Reshaping a minibinder against a Vibrio cell wall endopeptidase

The surface this binder covers is a stretch of strands bearing aromatic and other hydrophobic side chains, bordered by loops that carry arginine, lysine and asparagine. It belongs to a cell wall endopeptidase from Vibrio, and the sequence here may be just one domain of that protein.

The target sequence: MDGLAKQRGKLPWPIKGRVLHSYGSTQGGQADWKGMVINANYEQPVKAVYPGKVVFADYLRGYGLVMLIDHGKGDMTLYGYNQVLTKKEGDKVTAGETIALAGDTGGQSRASVYFELRRNSRTENPQRWLTR

The starting binder, 91 residues long: MKTKEELEKIAKKAYKIMIEFFEEAYKETKNKDLKKAQKEFIKRAKRVKEPEMYPKFYEEMVEILEKYKDLPVAQEVFDKLAILELKAEAQ

In silico complex, binder last:
């Protein structure tokens, strides 16, 4: 797997929706958002943005039902707040494949998708990687 | 919110996974730089005493893995470390 290095500005969106919170905006207190939050309908399909392997698919406090996909070369994407996970650890996925159904399991008041992009364990602004 | 003890357990697991990485990578490559890197990693790890130091410690682990990311043995270690980092970040 070649990682995400050549994919800046080219990744499809994991879900079609308005951005509710941008990377780097204030999350409250002294914390900033380390990903982006995208508005969704309940159980709207959430899609992998690039081919990879599912390395985590379970509940985590603060993330809700969350999926982590390894794209190679230390590059990963994270999809949180889901209502249902439709893939499991070890599954291989393709770009645009449904991997979850959107929900509110992160404790938020409406259905949405939490989306992170990580390169070598460091979060980056994922919107700079997504298509216009 | 995670306690100091919970964060220490996660950091200790990450440390053990990194030691296993060094051992398996050396078996695969016989690269002396891995032995040197392992010794230096162990020395620096002894200085990691407080939870506020753990983010930098995890960053060091990733930087080491990045240098060897084309090795077949590194893939599973990247995945395991990423899971541990995610668990340490969870509330």

The binder lays its fourth helix across the strands, while its third helix meets the target's loop around N120. Each variant is compared with the incumbent, the best design so far, and its swaps, all in the binder, carry forward only if it wins. All structures and binding effects here come from computation, not experiment.

What does Y58→K/E59→N/A82→V/E89→N do? It gives a better predicted binder, which becomes the incumbent. In the fourth helix, alanine 82 touched only target M76, whereas valine also reaches R118 and S121, plausibly filling spare room. Binder N89 keeps the hydrogen bond to target Y63, and the salt bridge to target R118 passes to binder E85. In the third helix, N59 hydrogen-bonds to target R122 in place of a salt bridge, and K58 only grazes the target. No swap can take sole credit.

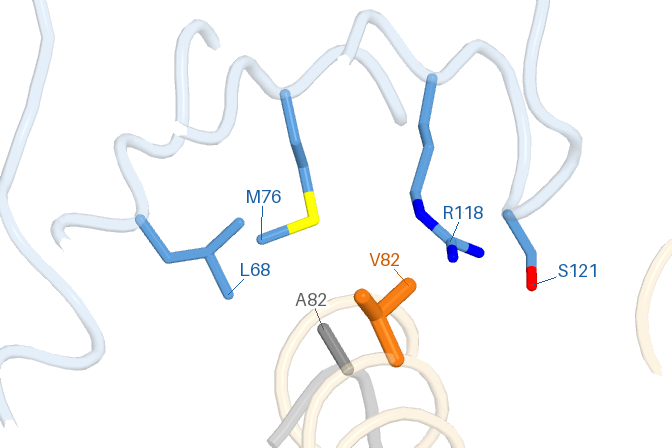
A82→V beside target L68, M76, R118 and S121, with the old side chain gray, the new one orange and target residues blue. Dashes in these pictures mark polar contacts in a single prediction; a bond that most other predictions lack is treated as absent in the text.

How does Q75→W/A90→R fare? Predicted binding is greatly reduced, and the binder cannot be placed reliably. Its Q75 had hydrogen-bonded to target D70 and the K73 backbone, and its A90 sat against target L60 and R61. Tryptophan may be too bulky for the first spot, and arginine would bring positive charge near R61.

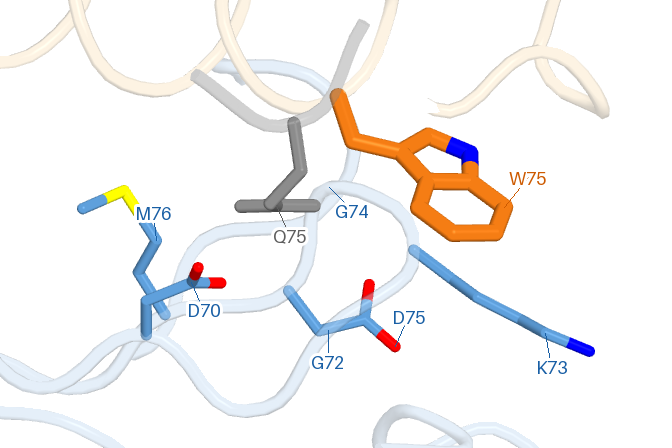
Q75→W with target D70, G72, K73, G74, D75 and M76.

And N89→L/A90→K, near the end of the fourth helix? This is a far poorer predicted binder, again with no trustworthy placement. Leucine cannot make the hydrogen bond that binder N89 offered target Y63, and lysine puts a long, positive side chain by target R61. Either could be responsible.

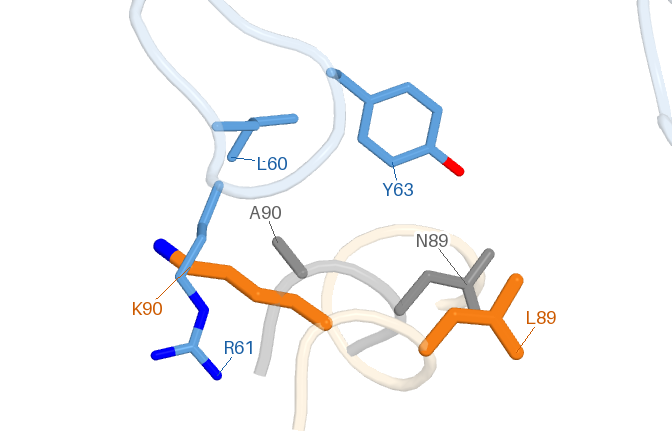
N89→L/A90→K laid onto the earlier design's pose, with target L60, R61 and Y63.

What comes of N59→Q/F78→Y/Q91→W? The set is computed to be strongly unfavorable. Binder Y78 keeps phenylalanine's contacts with target G74 and N120 and adds a hydrogen bond to N120. But Q59 loses hold of target R122, the terminal W91 finds no lasting partner, and binder N89 drops its bond to target Y63. A new hydrogen bond need not mean a net gain.

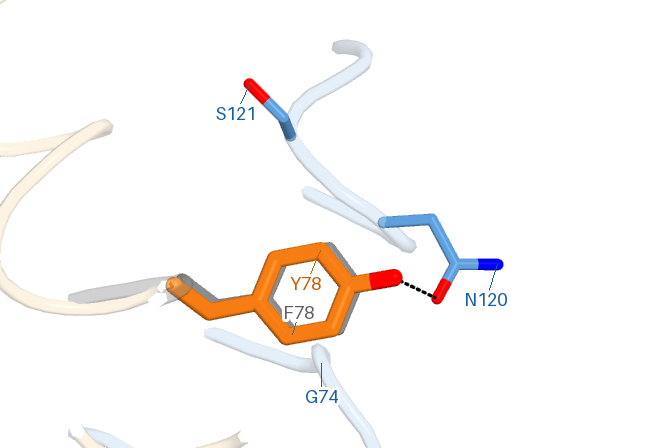
F78→Y near target G74, N120 and S121.

What about Q38→L/D79→R? Predicted binding is improved, and both swaps carry forward. Binder D79, in the fourth helix, lay against target V55 and M76 but also beside the like-charged target D70. Arginine keeps those contacts and turns the clash of charges into a salt bridge. That is the likely explanation, since position 38, in the second helix, stays clear of the target, though neither swap is tested alone.

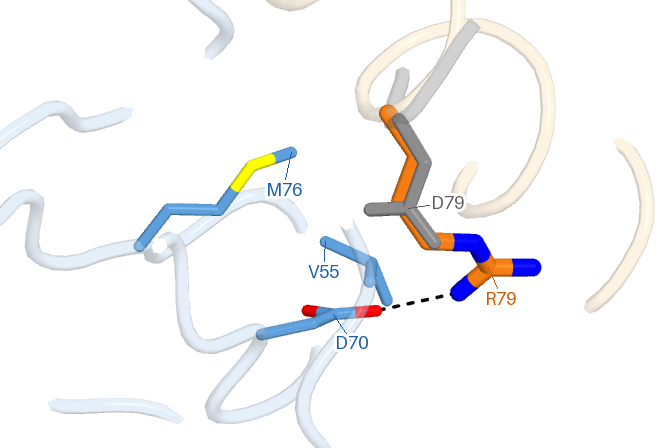
D79→R among target V55, D70 and M76.

Does K2→R/N89→T help? The pair is computed to be unfavorable. Binder K2 was near target R61, a like charge, and R2 has no regular contact. Threonine 89, however, only brushes target Y63, where asparagine both leaned on it and hydrogen-bonded. The shorter side chain probably falls short.

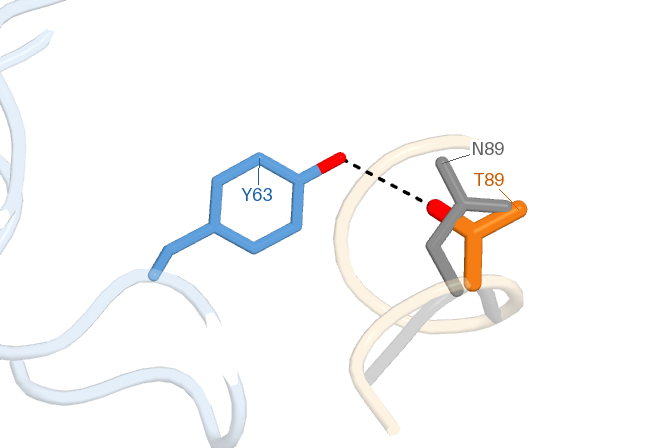
N89→T next to target Y63.

What happens with R79→N/V82→S/E85→W/A90→Q? Predicted binding falls sharply, and no dependable complex emerges. The swaps remove the binder's salt bridges to target D70 and R118, put a small polar group where valine met target L68 and M76, and enlarge the alanine by target L60. Blame cannot be apportioned.

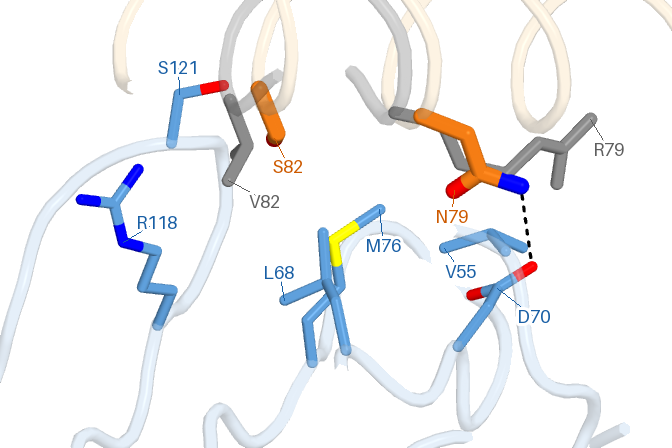
R79→N/V82→S with target V55, L68, D70, M76, R118 and S121.

Where does I83→S/Q91→G lead? To a much poorer predicted binder. Binder I83 rested on target F56 and L68, while serine holds neither, and binder K87 also leaves F56. At the terminus, glycine loses a backbone hydrogen bond to target R61. Uncovering the hydrophobic patch seems the likelier cost.

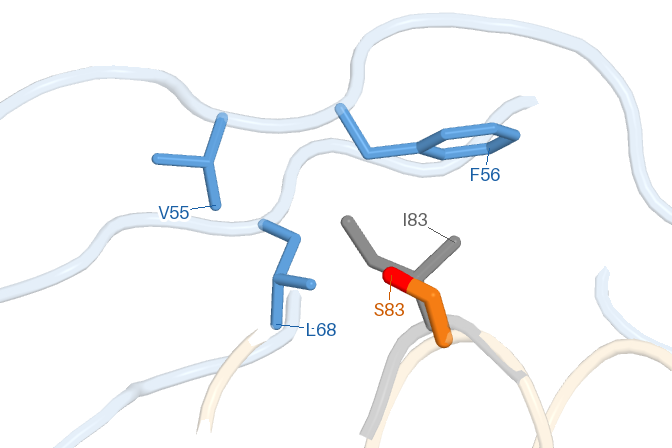
I83→S facing target V55, F56 and L68.

How about V82→Q/L86→I/A90→D? Predicted binding is much reduced. Binder Q82 hydrogen-bonds to target R118 and the G74 backbone but gives up L68. I86, further along the helix, trades target Y63 for L68 and R118, and D90 stays by target L60. Meanwhile binder V62 and E66 lose their packing and hydrogen bond at target N120, suggesting that the changes unsettle the neighboring helix.

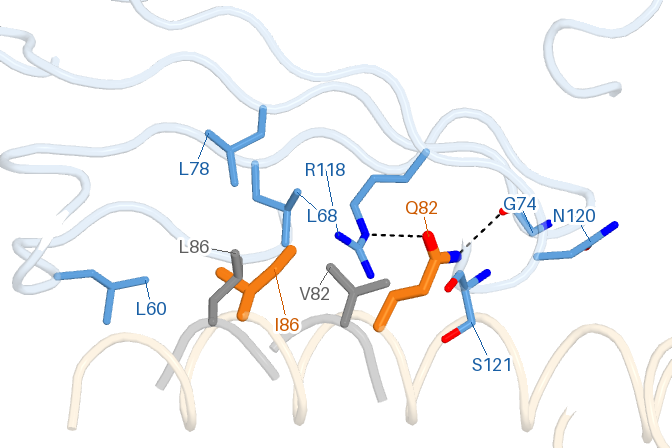
V82→Q/L86→I amid target L60, L68, G74, L78, R118, N120 and S121.

What is the effect of K2→R/E66→Q/V82→I/L86→M? It is computed to be very unfavorable. Binder I82 keeps valine's partners, and M86 adds target F56, L60 and V66. Yet R2 makes no lasting contact, and both Q66 and binder K69 lack the earlier hydrogen bonds to target N120. Wider hydrophobic contact apparently does not compensate.

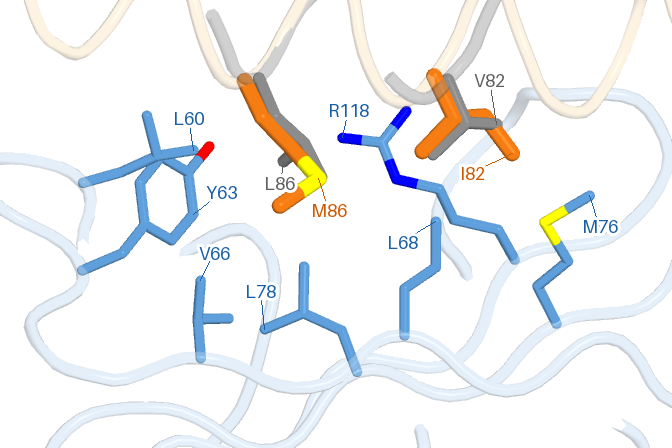
V82→I/L86→M with target L60, Y63, V66, L68, M76, L78 and R118.

What does Q75→N/A90→D/Q91→W bring? A poorer predicted binder. Where binder Q75 leaned on target K73, asparagine hydrogen-bonds to target D70 and the K73 and G74 backbone, and D90 forms a salt bridge with target R61. But W91 loses the backbone bond to R61, and binder N89 parts from target Y63, which may outweigh those gains.

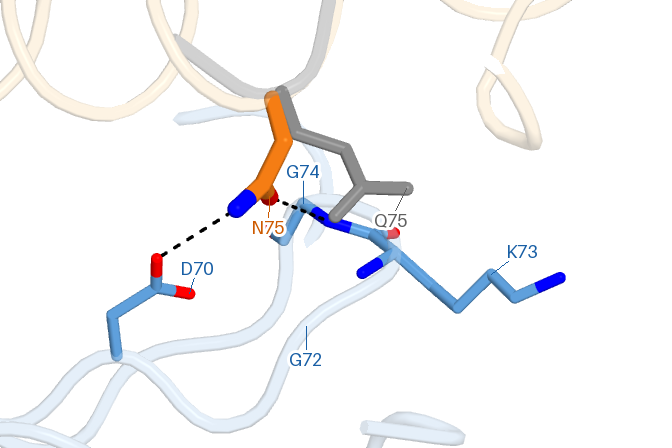
Q75→N beside target D70, G72, K73 and G74.

How does the binder take K69→E/Q75→D? Predicted binding is reduced. Glutamate in the binder's loop removes a like-charge pairing with target R119, but also lysine's contact with target K73 and hydrogen bond to N120. Binder D75 bonds to the backbone of target K73 and G74, while binder E66 loses its bond to N120. The looser hold on N120 may be what matters.

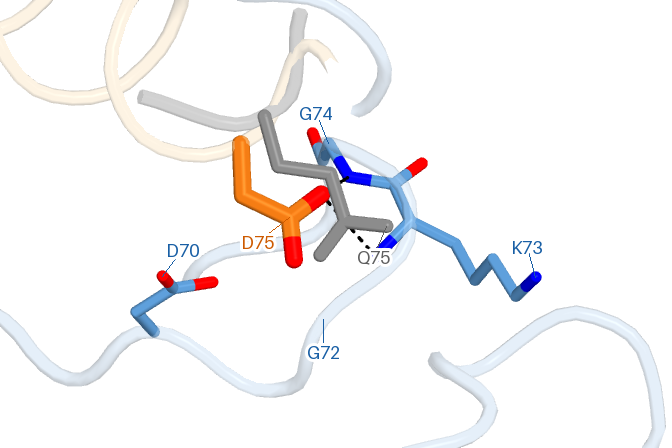
Q75→D with target D70, G72, K73 and G74.

And K69→E/L86→I/A90→D? This too is computed to be unfavorable. Here binder E69 does hydrogen-bond to target N120, I86 adds target F56 and L60, and D90 remains by L60. However, binder V62 loses contact with N120, E66 loses its bond there, and the salt bridge from binder D70 to target K73 breaks. These losses may explain the result.

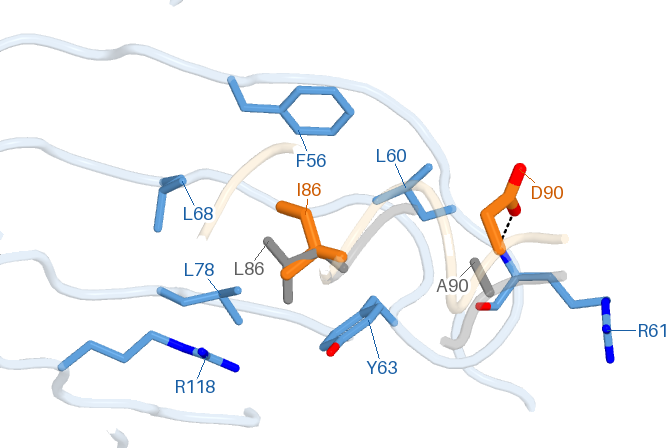
L86→I/A90→D near target F56, L60, R61, Y63, L68, L78 and R118.

What follows from N59→E/E66→D/F78→Y/A90→M? Predicted binding drops steeply. Binder D66 exchanges target N120 for a salt bridge with R122, E59 has no stable partner, Y78 keeps phenylalanine's contacts, and M90 retains target L60 but loses R61. Binder K69 also lets go of N120, again hinting at that residue's importance.

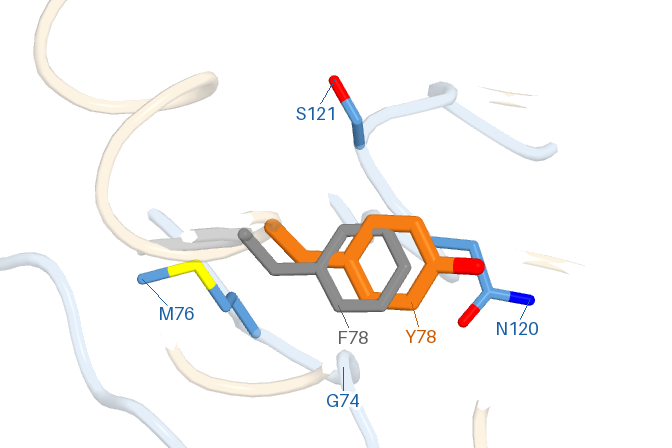
F78→Y alongside target G74, M76, N120 and S121.

What do the conservative swaps N59→Q/I83→V do? They make a poorer predicted binder. Position 59 only skims target R122 either way. Valine 83, a carbon smaller than isoleucine, keeps target F56 but no longer reaches L68, and binder A90 loses its backbone bond to target R61. Position 83 seems to need isoleucine's reach.

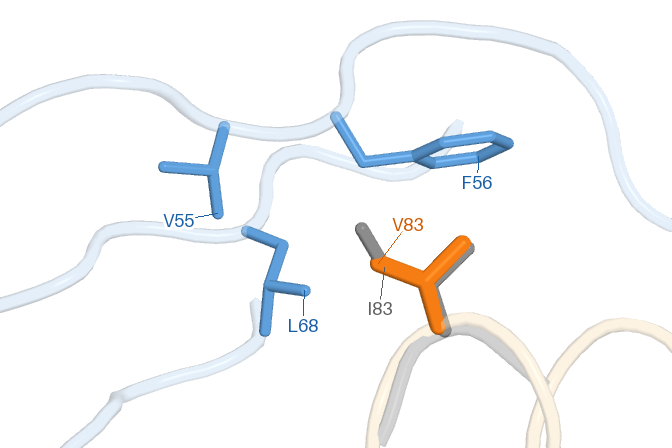
I83→V opposite target V55, F56 and L68.

What about I83→E/E85→D? Predicted binding is reduced. Binder D85 preserves the salt bridge to target R118, but E83 makes only glancing contact with target V55, F56 and L68, and binder R79 separates from target D70. A carboxylate is presumably a poor substitute on this oily patch.

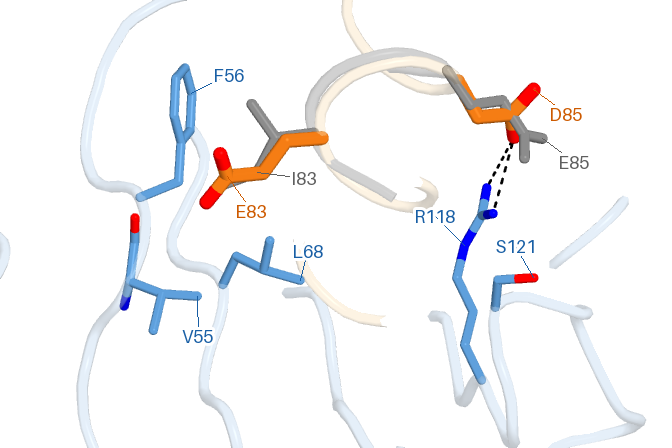
I83→E/E85→D with target V55, F56, L68, R118 and S121.

How does D33→N/E63→K/F78→L turn out? It is computed to be favorable and becomes the incumbent. Binder positions 33 and 63, in the second and third helices, have no consistent target contact before or after. Leucine 78 meets target G74 and N120 as phenylalanine did, and binder K69 actually loses its contacts with target K73 and N120. The contacts do not explain this gain.

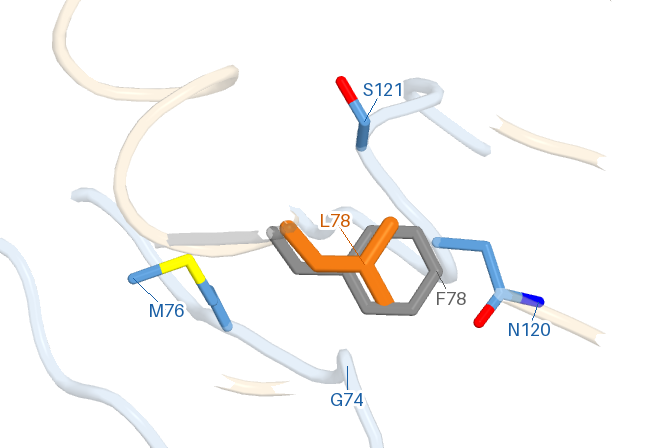
F78→L near target G74, M76, N120 and S121.

What does L78→F/V82→A/N89→K/A90→E yield? A far poorer predicted binder. Binder F78 keeps the same partners, and E90 adds a hydrogen bond to the backbone of target R61. But A82 retreats to target M76 alone, and K89 loses the hydrogen bond to target Y63. Both losses fit the earlier hints favoring valine and asparagine.

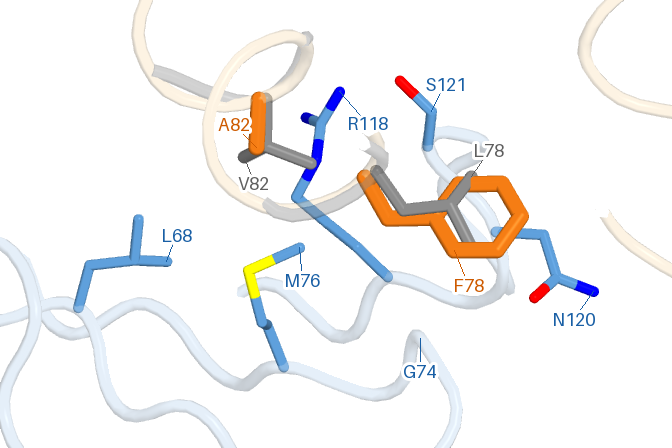
V82→A/L78→F with target L68, G74, M76, R118, N120 and S121.

And what of D70→S/R79→Y/I83→R/L86→M? Predicted binding is heavily reduced. Binder S70 and Y79 forfeit the salt bridges to target K73 and D70, respectively. Binder R83 finds a new one with target E89 but leaves L68, while M86 again spreads over more hydrophobic residues. The new contacts apparently cannot replace the old.

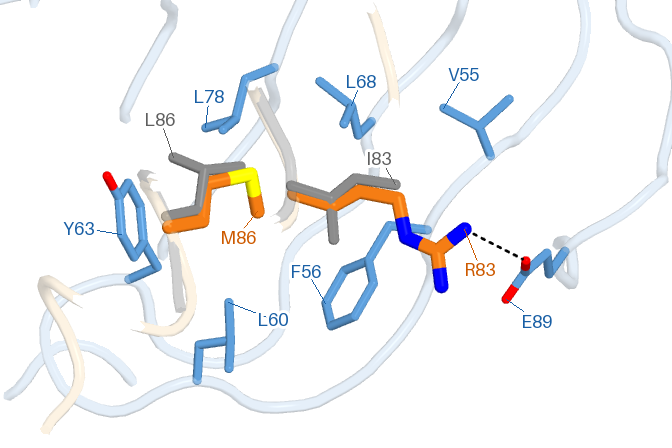
I83→R/L86→M among target V55, F56, L60, Y63, L68, L78 and E89.

The best design overall combines Y58→K/E59→N/A82→V/E89→N, Q38→L/D79→R and D33→N/E63→K/F78→L. It is a far better predicted binder than the start, with a confidently modelled interface.

Its sequence: MKTKEELEKIAKKAYKIMIEFFEEAYKETKNKNLKKALKEFIKRAKRVKEPEMYPKFKNEMVKILEKYKDLPVAQEVLRKLVILELKANAQ

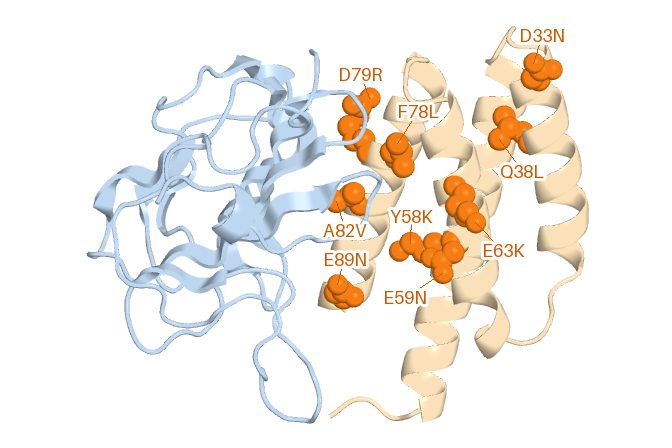
The final complex, with the target pale blue, the binder pale orange and side chains that differ from the start as orange spheres.

So what does this target want? With the caveat that swaps always came in groups, the predictions favor medium-sized aliphatic side chains along the binder's fourth helix: V82 against target L68 and M76, I83 against target F56 and L68, L86 against target Y63 and L78, and leucine at binder position 78 by target G74 and N120. Alanine suits position 90, beside target L60 and R61, where every variant with something larger fares worse.

Around that core, the predictions favor matched polar partners: binder R79 with target D70, binder D70 with target K73, binder E85 with target R118, and hydrogen bonds from binder N89 to target Y63 and binder E66 to target N120. They argue against shrinking positions 82 and 83 or making them polar, against placing an acid beside target D70 at position 79, and against adding contacts at the expense of these established pairings.